The site on this target, a pirin C-terminal domain-containing protein from Gammaproteobacteria, posed a mixed chemical problem. Its strands offered hydrophobic side chains interspersed with polar ones, and its loops carried both positive and negative charge. A binder had to cover the greasy parts without leaving polar groups buried and unpaired. All structures and binding effects described here were computed, not observed.

Target sequence: MRKTFEFEVKGHNVKITNSWFSGAKLYVNGDLKDTDKTRVARGDVALLATNLGEAGFLQIKPLSTPFTVEMDAYLVVGNNSEHVYSSHKQLNQ

Starting nanobody (VHH), numbered sequentially along the chain: QVQLQESGGGLVQAGGSLRLSCAVSGITVSSSFLYWYRQAPGKQRELVAIISSKGEPYYADSAKGRFTISRDNTKNTVYLQMDNLKPEDTAVYYCNAPRSDDDYWGQGTQVTVSS

Backbone model:
């Protein structure tokens, strides 16, 4: 059981994989940047992150449901945190 | 219950250094994201630095090259090493831990940099 999430932010290709055995893995441009094996995530705190240099600090908030996992991504630049990806919500800006 | 307590602030001459500490209880720093903010009189609170649960740092532009965020997991404490301090770094510095149940803040520690 493996779920994959893909999106682009500021020219970076982001891929997140999640499985019961290996947990969540965050890749940027093909490079593994972070891992997290939290079993139950509530969707309101970051569990994976990586620094994208001048583009900002990418944070991933996994959400566990009874049937699957969802991902929300935020890009932090200075005082601002922009919601840049959701696997389960439609983003309005 | 989650508690954050900052210390290490004080008066320092420009060009000097200070090390701030954030003693954390009720949560484990090695499984949490911890933030440093600062607020100068008459200004909005601004982000200074973040340390991820895996220890990866992020710095706001005002902090890059001069400040270093770190942690000691055995003391459950997060640090902000501030070098080459400038008068514009004068502010109250706050430690922050966002959680699903609440957004926890310390009381703040005053840093004053004289010219």
């Amino acid at each position: 059981m493996r779920k994959t999430f893909e999106f682009e932010v500021k020219g970076h290709n982001v891929k997140i994989t999640n499985s019961w055995f290996s947990g969540a893995k965050l890749y940027v441009n093909g490079d593994l940047k972070d891992t997290d094996k939290t079993r139950v995530a509530r969707g309101d705190v970051a569990l994976l992150a990586t620094n994208l240099g001048e583009a900002g600090f990418l944070q991933i908030k996994p959400l566990s449901t009874p049937f699957t996992v969802e991902m929300d991504a935020y890009l932090v630049v200075g005082n601002n945190s922009e919601h840049v990806y959701s696997s389960h919500k439609q983003l309005n800006q | 219950q989650v508690q954050l307590q900052e210390s290490g602030g004080g008066l320092v001459q420009a060009g000097g250094s200070l090390r701030l500490s954030c003693a954390v209880s009720g949560i484990t720093v090695s499984s949490s994201f911890l933030y440093w903010y600062r607020q100068a009189p008459g200004k909005q609170r601004e982000l200074v630095a973040i340390i991820s649960s895996k220890g990866e740092p992020y710095y706001a532009d005002s902090a890059k090259g001069r400040f270093t965020i770190s942690r000691d997991n055995t003391k459950n404490t997060v640090y902000l090493q501030m070098d080459n301090l400038k008068p514009e770094d004068t502010a109250v510095y706050y430690c922050n831990a966002p959680r699903s149940d609440d957004d926890y803040w310390g009381q703040g520690t005053q840093v004053t940099v004289s010219s």

In the starting model, the binder's F33 and Y35 (CDR1) sat on the target's strands. From CDR2, I50 packed on target F57, while K54, E56, P57 and Y58 made polar and packing contacts. The binder's framework L47 made a backbone hydrogen bond to target N79, and its S100 (CDR3) hydrogen-bonded to target R42 and D44. Every mutation below was in the binder.

## Trial 1: F33→V

The predicted binding call for F33→V was a large loss. The phenylalanine had lain against target A46, L47, A49 and F57, and the variant could not be placed reliably on the target. Valine was probably too short to cover this hydrophobic patch.

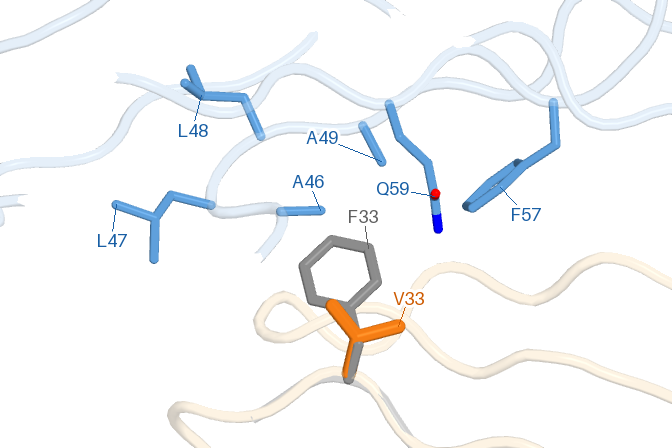
F33→V laid onto the earlier pose near target A46, L47, A49 and F57, with the old side chain gray, the new one orange and target residues blue. These views use one predicted model apiece and draw its polar contacts as dashes; the description keeps to bonds found in a majority of the models.

## Trial 2: Y35→R

From what the model said, Y35→R likely diminished binding greatly. The tyrosine had hydrogen-bonded to target Q59, and no convincing complex emerged with arginine. Arginine can donate hydrogen bonds too, but its charge and flexibility may have been poor substitutes for a rigid, neutral ring.

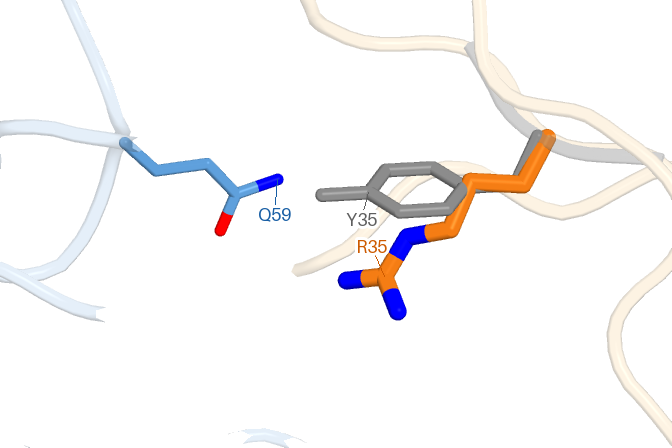
Y35→R beside target Q59.

## Trial 3: S52→F

The S52→F variant, in CDR2, was judged strongly detrimental to predicted binding. Serine had only grazed target A49 and F57, and phenylalanine left the binding geometry uncertain. Although the neighbors were hydrophobic, there may have been no room for a ring.

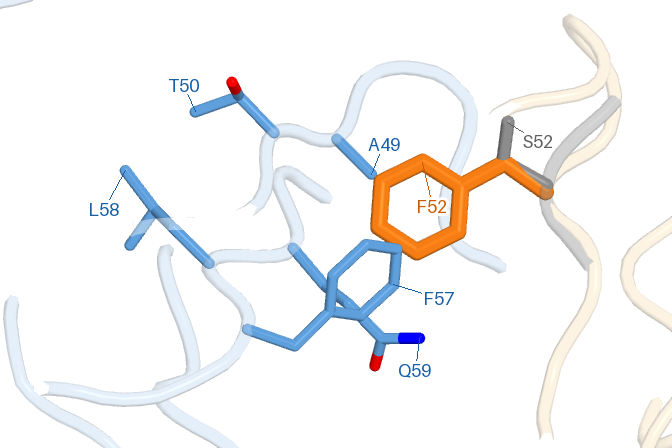
S52→F laid onto the earlier pose near target A49, T50 and F57.

## Trial 4: Y58→R

Y58→R was predicted to reduce binding sharply. The tyrosine had packed against target G56, F57 and V76 and hydrogen-bonded to the backbone of target G78. The variant found no dependable pose, perhaps because a flexible cation could not both cover that surface and hold the bond.

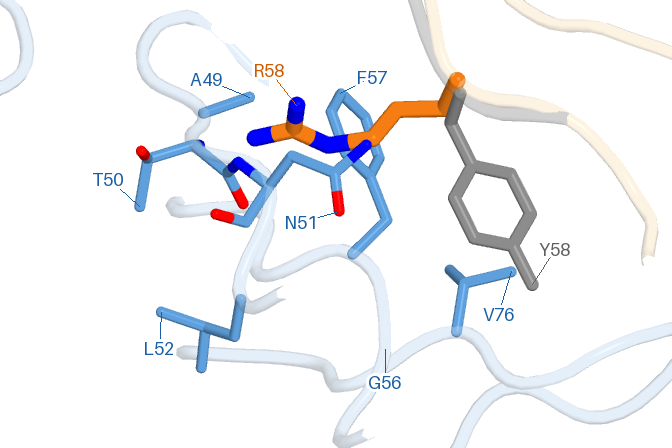
Y58→R laid onto the earlier pose near target G56, F57 and V76.

## Trial 5: K54→T

After K54→T, expected affinity fell below that of the best design so far. Lysine had formed a salt bridge with target D34 and a hydrogen bond to the backbone of target T35. Threonine, short and neutral, merely brushed target K33 and D34. New hydrogen bonds from binder E56 to target T50 and from binder Y58 to the target V76 backbone apparently did not compensate.

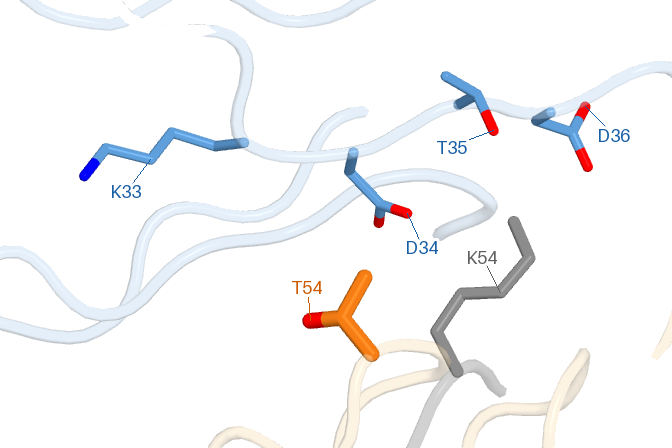
K54→T with target K33, D34 and T35.

## Trial 6: F33→Y

For F33→Y, the computed call was a large loss of binding. Phenylalanine's packing gave way to a complex that could not be modelled with confidence. Tyrosine adds only a hydroxyl, which suggested that the hydrophobic patch tolerated extra length or polarity poorly.

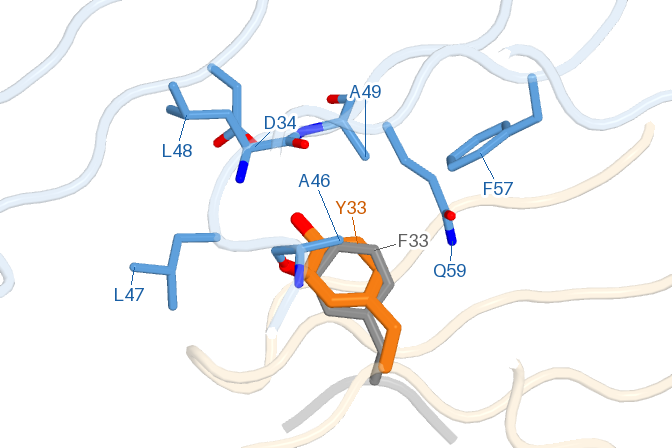
F33→Y with target A46, L47, A49 and F57.

## Trial 7: P98→G

According to the model, P98→G in CDR3 likely enhanced binding greatly. Proline had just touched target V45, glycine just touched target D44 and V45, and binder Y58 lost its packing on target G56. These contacts did not explain the gain. Glycine may have allowed a loop conformation that proline forbade. The mutation was carried forward.

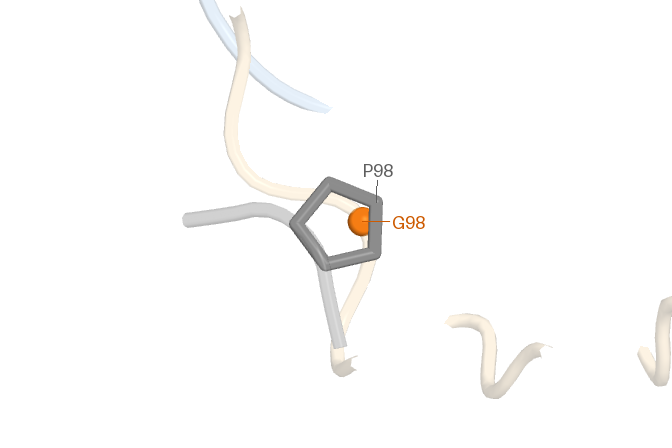
P98→G, with no target residue close enough to be drawn.

## Trial 8: Y58→W

The verdict on Y58→W was that it would be highly detrimental to binding. Tryptophan still packed on target F57 and V76 and also lay against target G78, but the hydrogen bond to that glycine's backbone was gone. A larger aromatic surface seemed unable to replace a well-placed hydroxyl.

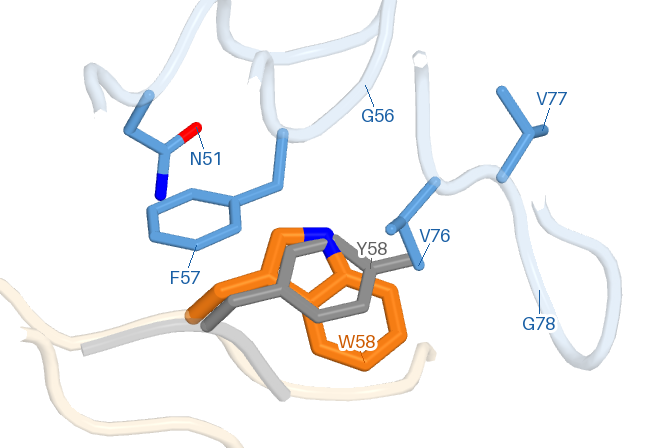
Y58→W with target F57, V76 and G78.

## Trial 9: E56→S

The prediction for E56→S was much weaker binding. Glutamate had packed on target N51 and hydrogen-bonded to its backbone, whereas serine made only glancing contact with target F57. It was probably too short to reach the same partner.

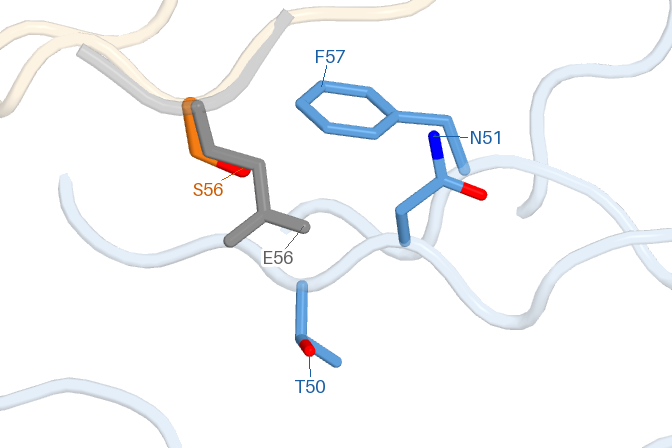
E56→S with target T50, N51 and F57.

## Trial 10: S100→A

After S100→A, expected affinity was about level with the best design so far. In that design, the serine was only skimming target D44. Alanine made no lasting contact, while binder R99 gained a salt bridge with target D44. The hydroxyl appeared dispensable, though that bridge may have masked a small cost. Serine was retained.

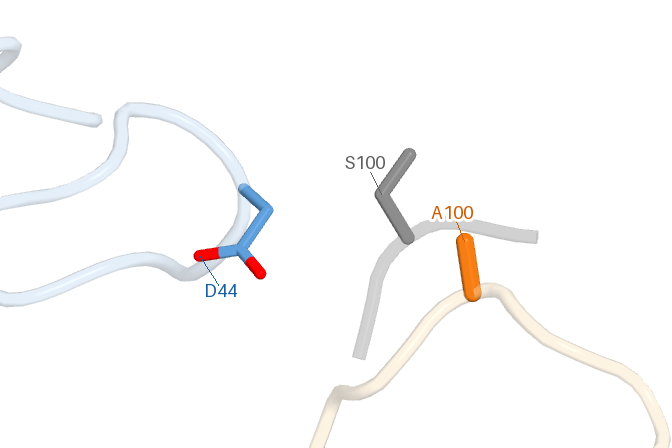
S100→A beside target D44.

## Trial 11: G98→F

The modelled binding call for G98→F was a heavy loss. Phenylalanine packed on target V45, which glycine had hardly touched, so the added contact did not account for the result. Like proline, phenylalanine permits fewer backbone conformations than glycine, and it may also have crowded the loop.

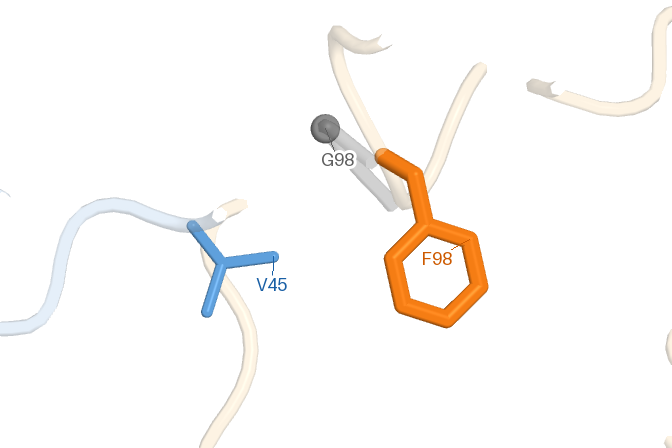
G98→F beside target V45.

## Trial 12: P57→G

The model indicated that P57→G likely diminished binding. Proline's backbone had hydrogen-bonded to target N51, but glycine barely reached that residue. Binder R99 again gained a salt bridge with target D44, without rescuing the design. Here, added flexibility may have loosened a backbone that needed to stay in position.

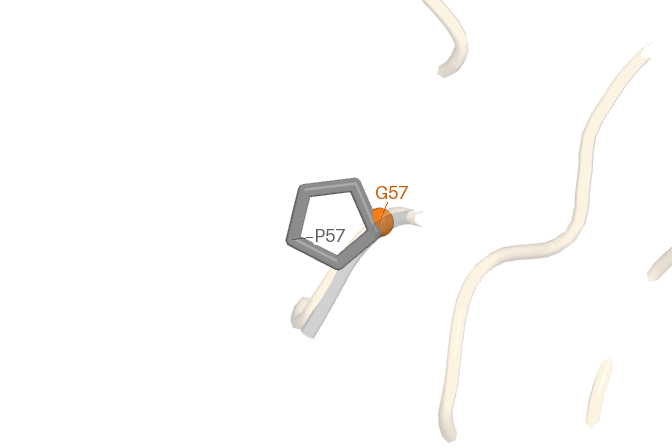
P57→G, with no target residue near enough to be shown.

## Trial 13: E56→Q

The E56→Q variant was judged roughly inconsequential for predicted binding. Glutamine kept the hydrogen bond to the target N51 backbone, added another to the target A49 backbone, and packed on target T50 and F57 in place of N51. Taken with the serine result, this suggested that reach and hydrogen bonding mattered more than charge. Glutamate stayed.

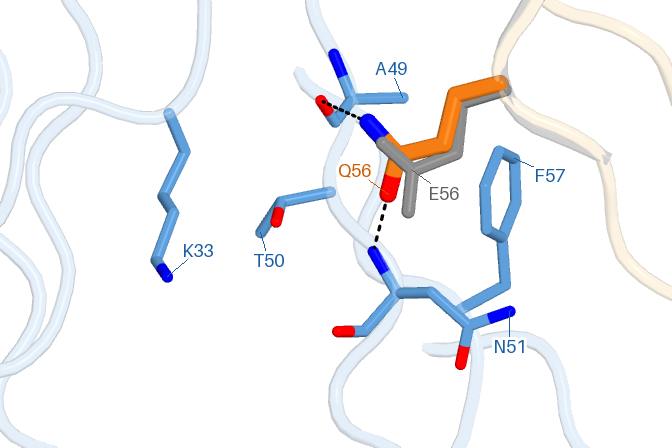
E56→Q with target A49, T50, N51 and F57.

## Trial 14: P57→T

P57→T was predicted to enhance binding. Threonine kept the backbone hydrogen bond to target N51, and the neighboring binder E56 gained packing on target F57. Its branched side chain may have restrained the backbone more than glycine did while allowing an adjustment that proline prevented. The mutation joined P98→G in the best design so far.

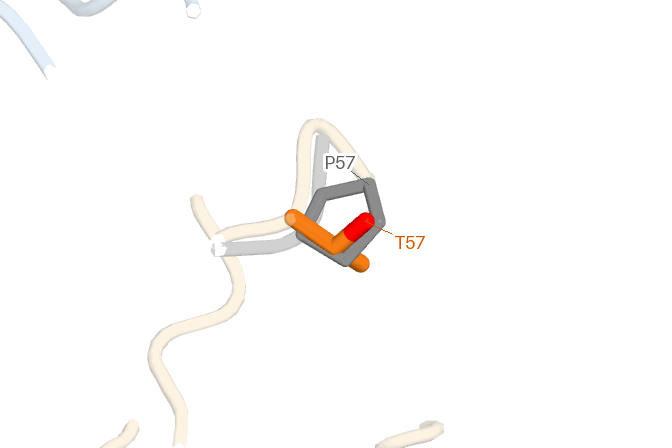
P57→T, with no target residue within drawing range.

## Trial 15: Y58→F

After Y58→F, expected affinity was far below that of the best design so far. The ring still packed on target F57 and V76, but the hydrogen bond to the target G78 backbone disappeared, and binder F33 lost its packing on target Q59. Since only the hydroxyl had been removed, this was the clearest sign that it helped anchor the interface.

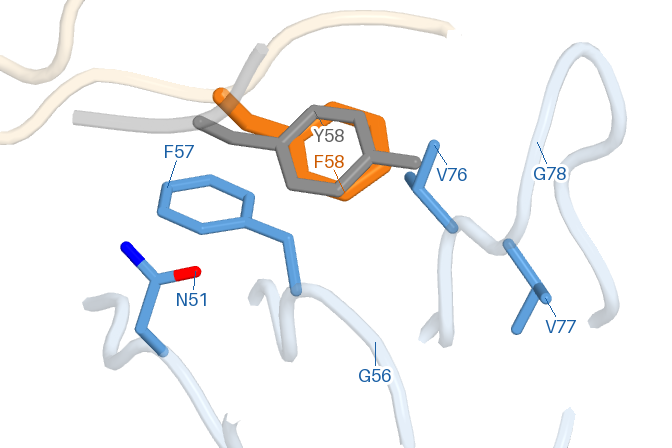
Y58→F with target F57, V76 and G78.

## Trial 16: F33→W

The computed binding call for F33→W was a large loss. Phenylalanine had been packing on target A46, L47, L48, A49 and Q59, and tryptophan yielded no trustworthy pose. With smaller, more polar and larger replacements all faring badly, the patch appeared to fit phenylalanine closely.

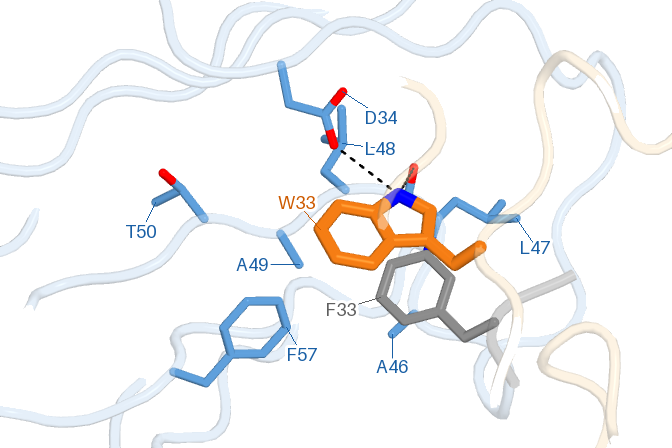
F33→W with target A46, L47, L48 and A49.

## The final design

The best design overall carried P98→G + P57→T. It was predicted to bind far better than the start, and its interface was modelled with confidence.

Final sequence: QVQLQESGGGLVQAGGSLRLSCAVSGITVSSSFLYWYRQAPGKQRELVAIISSKGETYYADSAKGRFTISRDNTKNTVYLQMDNLKPEDTAVYYCNAGRSDDDYWGQGTQVTVSS

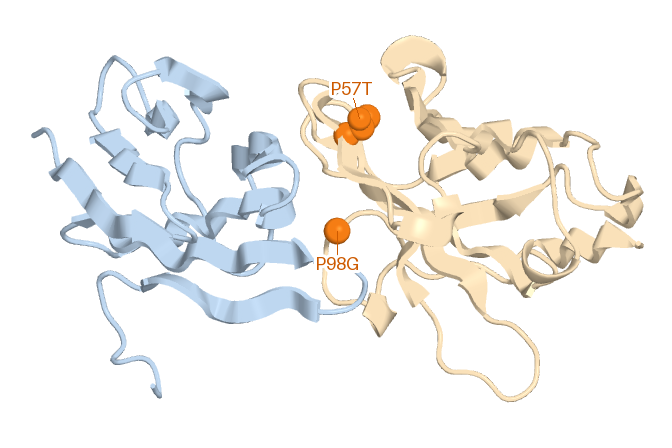
The whole final complex, with the target pale blue, the binder pale orange and side chains that differ from the start as orange spheres.

## What the target wants

The predictions favored an aromatic core on the binder: phenylalanine at 33 over target A46 to A49, tyrosine at 35 bonding to target Q59, and tyrosine at 58 covering target F57 and V76 while its hydroxyl reached the target G78 backbone. Around that core, they favored lysine at 54 for target D34 and a long polar side chain at 56, glutamate or glutamine, for the target N51 backbone. Threonine did best at binder position 57 and glycine at 98, both plausibly through loop shape, while 100 tolerated alanine.

They disfavored bulk at binder positions 52 and 98, short side chains at 54 and 56, glycine at 57, and every replacement tried for the core aromatics, even conservative ones. The binder's L47 and I50 also contacted the target but went untested, as did its R99, which ended up packed on target V45 and near the like charge of target R42.